The target was a NIF system FeS cluster assembly NifU N-terminal domain-containing protein from Candidatus Paceibacterota.

Target sequence: MSDFYQEALIAEYREPRNQGALVNPDIEHMETNSSCGDQVTITLKLSEDKKTIDDVKWSGKGCSVSQTSMSLLSDKLIGADLDLVKTWQKQDLLPFFGMEDIAAGREKCFTMGLMAVKKAIMNWENK

Starting minibinder: SSEEKKAVAKLFVKYSKEPSEEAVEKGKEILKAAEEDPELSDDDIIILHAAFIRVIDKYKEAQN

Predicted starting complex, target first:
Amino acid sequence: MSDFYQEALIAEYREPRNQGALVNPDIEHMETNSSCGDQVTITLKLSEDKKTIDDVKWSGKGCSVSQTSMSLLSDKLIGADLDLVKTWQKQDLLPFFGMEDIAAGREKCFTMGLMAVKKAIMNWENK
Amino acid sequence: SSEEKKAVAKLFVKYSKEPSEEAVEKGKEILKAAEEDPELSDDDIIILHAAFIRVIDKYKEAQN
């Protein structure tokens, strides 16, 4: 791993946003991707009416892109409407990074966190 | 080039810790130049964008 990643990632690697696990979550979900070895566990606390996300914690392992994406995404999830989050795709995630596109080979890592959150919400709703 | 990459990374860390309108503007210039640098990988670019967003977020926090 180049020194650039270590220096450029100090904030995102050493102080990731919302890393951890909630004590009494409304939603808990673990997602694995056996193809690349990425893993993420997500815990959510919902608003009283169950329509918005009040708090998020996540943990996991994987490539720097997937972890950085989950970190940034976690801040955007707080206060977000569940029904709206379920509609998010790559094109909704890109503006959070100030980007218009990403290389096709990076899309799976870039969107893994988002897809895990969407699955977590849908699984919870189908209980 | 390794020394240049380290210098860029250190600047974004500094801007996150000491946010200002000037830091945001300088960060934009650095990121634009980095996107044209053939020595930076696709992952490097994504990570630099994330680092810049943290600078912006810290600047917004400082205004409150």

Every structure and every change in binding that follows came from prediction, not from measurement.

## Trial 1: K6S and R54K

We began with K6S in the binder's first helix and R54K in its third, and the pair underperformed the starting design in silico. S6 lay against target F4 but could not keep the lysine's salt bridge to target D3. K54 still paired with target E12, yet lacked arginine's hydrogen bond to the E15 backbone. Binder D44 also lost its hydrogen bonds to target Y5. Either mutation could have been responsible, and the starting design remained our template, the best so far.

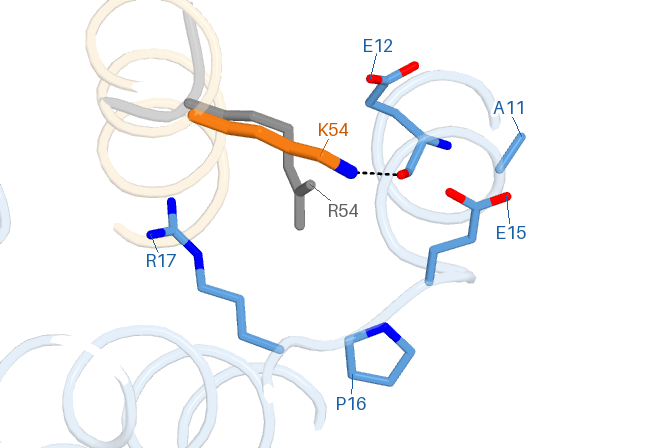
R54K beside target E12, E15 and R17, with the old side chain gray, the new one orange and target residues blue. Throughout, dashed lines are the polar contacts of just the one model drawn; only those that persist from model to model count as bonds in the text.

## Trial 2: D57Q

With D57Q, in helix 3, predicted affinity was lower. The aspartate had formed a salt bridge with target R17, although it sat near the like-charged target D75. Glutamine removed that repulsion and still hydrogen-bonded to R17, but a neutral partner was apparently a poor exchange for a charged one.

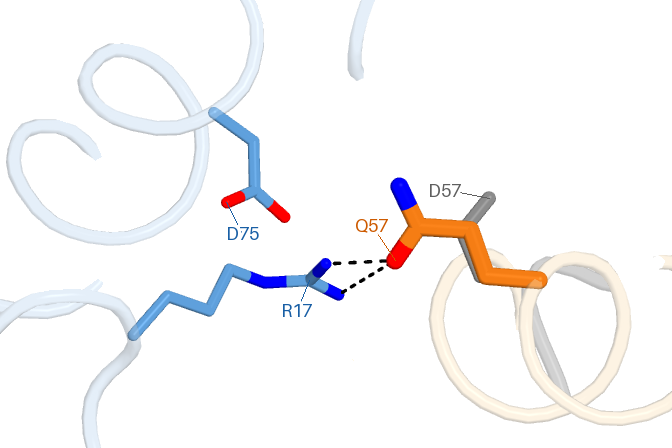
D57Q with target R17 and D75.

## Trial 3: D43A and R54L

D43A and R54L together came out far behind in the prediction. Binder D43 had paired with target R106, and binder R54 with target E12. Neither alanine nor leucine can form such salt bridges, a plausible cause, but the variant could not be placed reliably on the target and the two effects could not be separated.

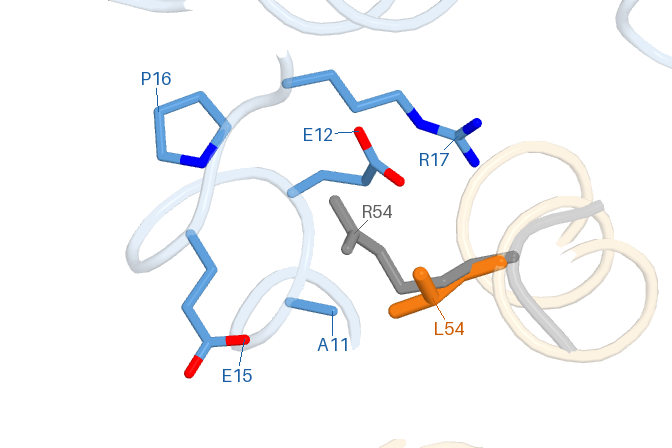
R54L near target E12, E15 and R17, with the variant laid onto the earlier design's pose.

## Trial 4: D42G and D44E

Next came D42G and D44E, near the start of helix 3, and they were predicted to be damaging. Glycine gave up the contact with target A103. D44 had rested on target F4 and hydrogen-bonded to Y5, whereas the longer glutamate only grazed S2. Keeping the charge did not keep the contacts, though glycine's flexibility may also have weakened the helix.

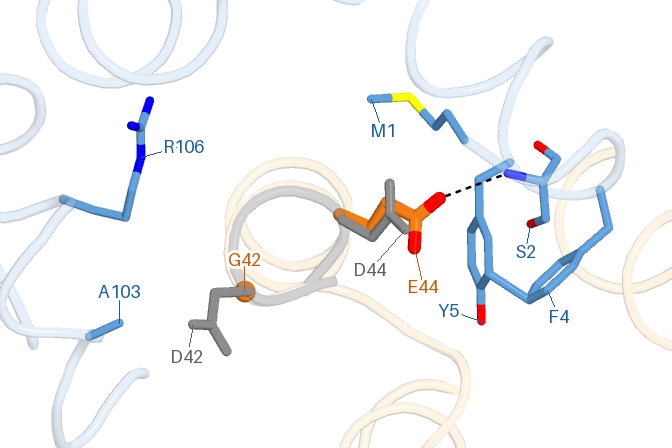
D42G and D44E with target S2, F4, Y5 and A103.

## Trial 5: K5F

K5F, in helix 1, outperformed the template in silico. The lysine had leaned on target F4, but the phenylalanine found no lasting partner. The binder shifted on the target, losing the contact between its L40 and target F4, along with the hydrogen bonds from its D44 to target Y5. These contacts did not explain the gain. K5F joined the template.

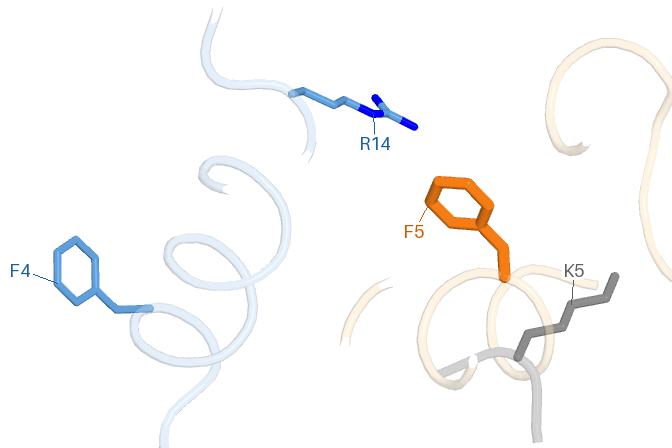
K5F with target F4 and R14.

## Trial 6: D57S

Back at binder position 57, D57S scored far below the new template in the prediction. The salt bridge to target R17 disappeared, and the short, neutral serine made no consistent contact in its place. Glutamine had at least reached R17, which may be why its penalty was smaller.

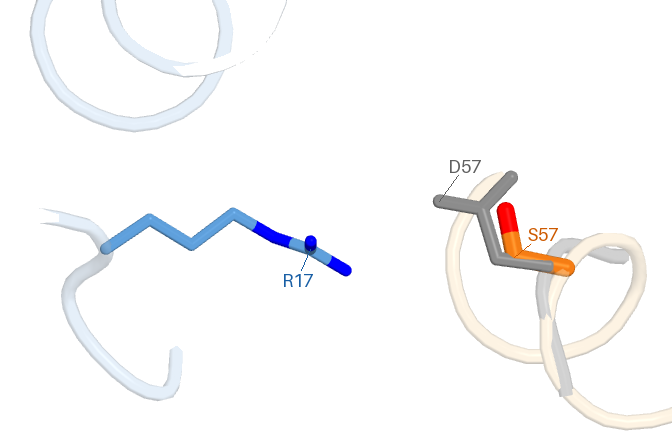
D57S with target R17.

## Trial 7: K10N and I53H

For K10N with I53H, predicted affinity was much lower, and no dependable binding arrangement emerged. In the template, K10 lay against target Y13, while I53 nestled among target L72, F96 and F97. A polar histidine would seem ill suited to that greasy patch, but asparagine also shortened the side chain at position 10 and favors helices less, so both remained suspects.

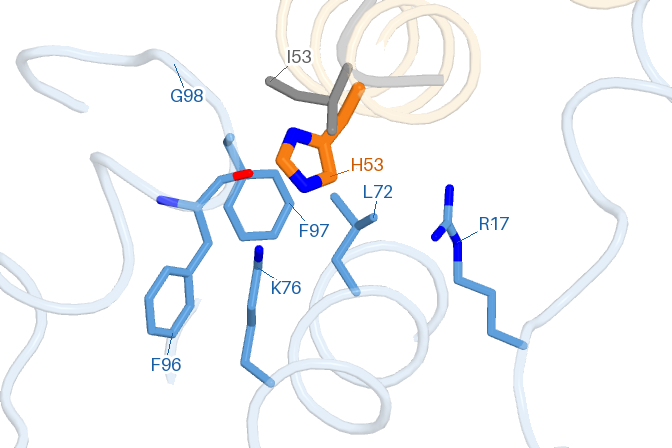
I53H with target L72, F96 and F97.

## Trial 8: K6A

K6A was predicted to be tolerated, with essentially no change. Binder K6 had paired with target D3 in the starting design, but in this template it had no regular partner, and neither did alanine. There was presumably little to lose. The template kept its lysine.

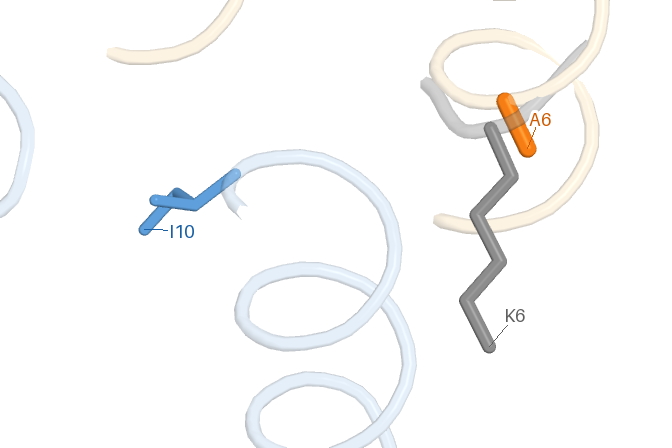
K6A with target I10.

## Trial 9: E3P and S16Q

E3P and S16Q, both in helix 1, came out ahead in the prediction. Position 3 stayed clear of the target before and after, and proline is often accommodated in a helix's first turn. At position 16, serine had made no stable contact, while the longer glutamine just reached target E12. That light touch was too little to assign the credit, and both mutations were carried forward.

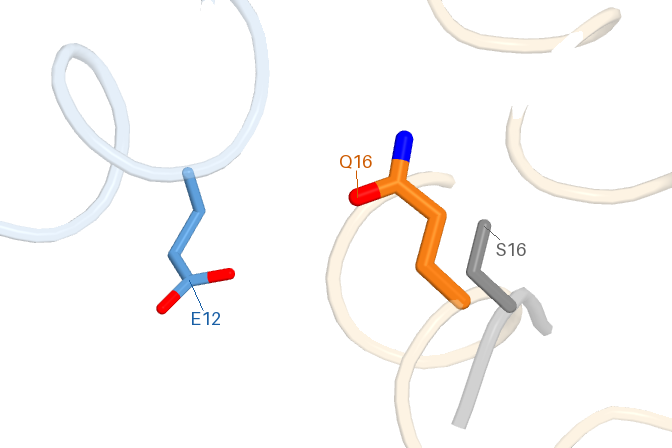
S16Q with target E12.

## Trial 10: I46V and R54P

The combination of I46V and R54P underperformed badly in silico, leaving no trustworthy model of the complex. I46 had sat among target V65, F97, M99, I102 and F110, and R54 had hydrogen-bonded to the target E15 backbone. Valine removes only one carbon, whereas proline removes the whole arginine side chain and interrupts the helix's own hydrogen bonding. Chemistry made proline the likelier cause, though this trial could not isolate it.

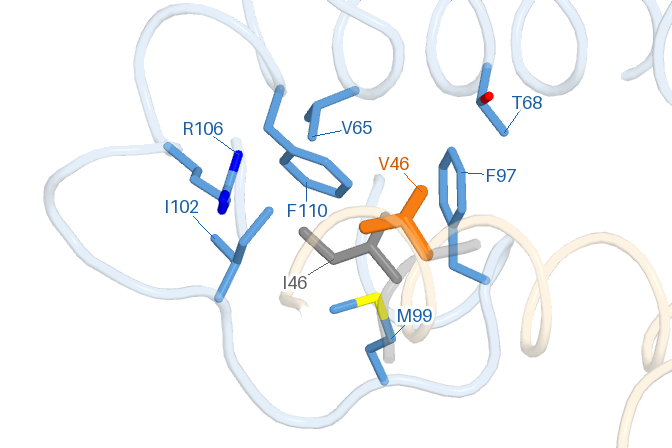
I46V with target V65, F97, M99, I102 and F110.

## Trial 11: K10R and K17H

K10R with K17H came out about level in the prediction. Binder position 10 traded its contact with target L9 for glancing ones with Q6 and I10. Position 17 lost touch with target E12, while binder A51 picked up target Y13. These small changes may have mattered little or cancelled out, and neither mutation was kept.

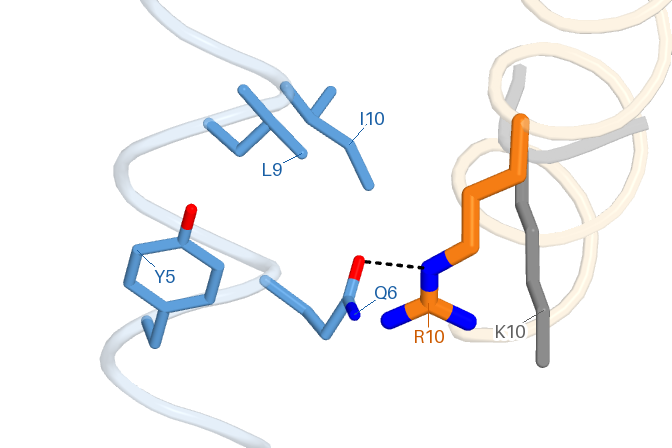
K10R with target Q6, L9 and I10.

## Trial 12: A50P

A50P was predicted to be severely damaging. The alanine had fitted against target F97 from the middle of helix 3, and with proline there, the binder's position became uncertain. Proline lacks the backbone hydrogen that a helix needs, so it probably distorted the segment presenting binder I46, H49 and I53.

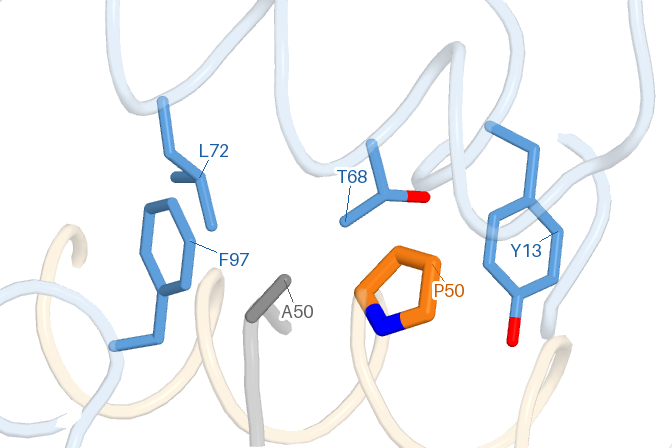
A50P with target Y13, T68, L72 and F97.

## Trial 13: D57N

D57N scored far below the template in the prediction. Asparagine has nearly the shape of aspartate but no charge. It failed to hold target R17, and binder I53 also slipped away from target L72. Glutamine, serine and asparagine had now all fallen short here, suggesting that attraction to R17 outweighed any repulsion from target D75.

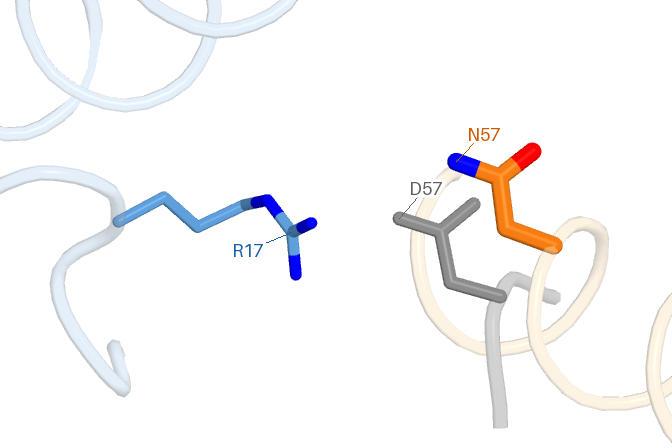
D57N with target R17.

## Trial 14: K10R and I47V

Predicted affinity was lower for K10R paired with I47V. Binder I47 had rested on target Y13, but the smaller valine only brushed S64 and T68. The binder shifted, with its R10 now against target F4 and its V13 moving from target Y13 toward A8. Because K10R had been tolerated alongside K17H, I47V looked the likelier cause, although it was never tried alone.

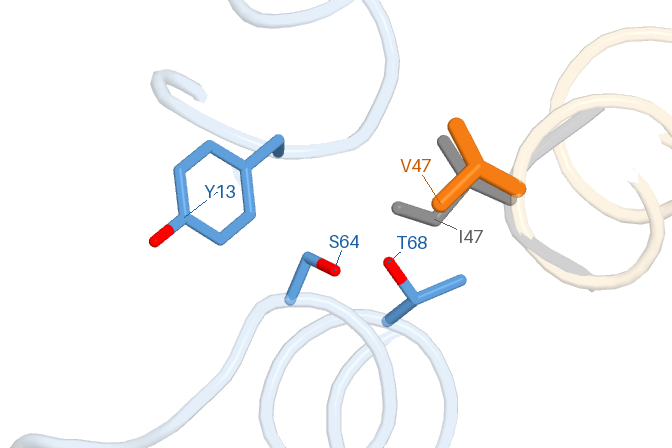
I47V with target Y13, S64 and T68.

## Trial 15: I45F

I45F, in helix 3, came out far behind in the prediction, and no convincing placement on the target was found. The isoleucine had only skimmed target M99, so lost contact hardly explained the result. The larger ring may have crowded the interface or the binder's own helices.

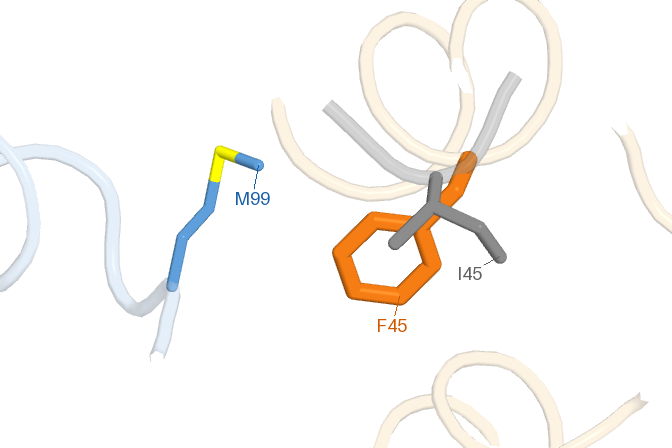
I45F with target M99.

## Trial 16: V13A and I46V

V13A with I46V was predicted to be advantageous, and both entered the template. Binder V13 had touched target L9, E12 and Y13, while alanine settled against L9 and I10. V46 kept all of isoleucine's hydrophobic partners. Target E12 gained a hydrogen bond from binder Q16 and a salt bridge from binder R54, which also met target A11. The smaller side chains may have let the helices seat better, though neither could be credited alone. Valine's fit here also strengthened the case against R54P in trial 10.

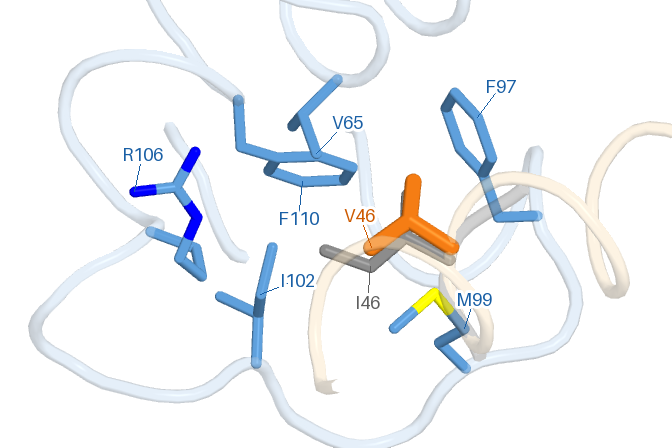
I46V with target V65, F97, M99, I102 and F110.

## What the target wanted

That design was the best overall. Carrying E3P, K5F, V13A, S16Q and I46V, it came out far ahead of the start in the prediction, with a confidently modelled interface.

Final sequence: SSPEFKAVAKLFAKYQKEPSEEAVEKGKEILKAAEEDPELSDDDIVILHAAFIRVIDKYKEAQN

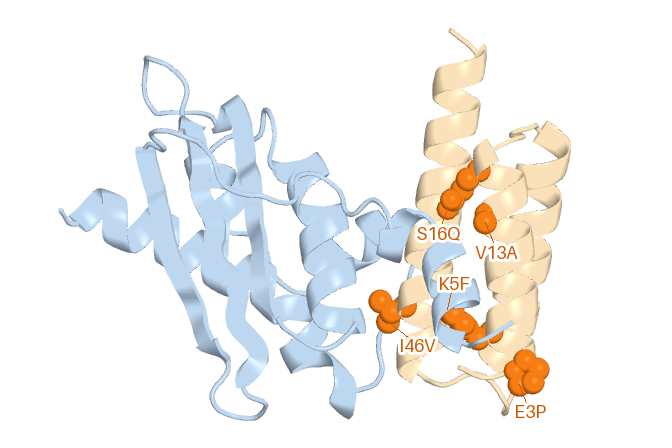
The final complex, with the target pale blue, the binder pale orange and side chains that differ from the start as orange spheres.

The predictions favored an unbroken helix 3 with a hydrophobic face. On the binder, that meant valine or isoleucine at 46 for the patch around target V65, M99 and F110, isoleucine at 47 against Y13, alanine at 50 against F97, and isoleucine at 53 against L72, F96 and F97. Binder H49, never varied, hydrogen-bonded to the target F97 backbone.

Around that face, the models favored complementary charges. Aspartate at binder 57, opposite target R17, had the clearest support. Binder D43 opposite R106 and binder R54 opposite E12 also appeared worth keeping, though they were only mutated in combinations.

Helix 1 was more forgiving. The best predicted design had phenylalanine at 5 against target E7, small alanines at 9 and 13 against I10, and glutamine at 16 reaching E12.

The predictions argued against neutral residues at binder 57, proline in the middle of helix 3 and a bulky ring at 45. Less firmly, they discouraged a polar residue at 53, a smaller one at 47, and the combination of D42G and D44E.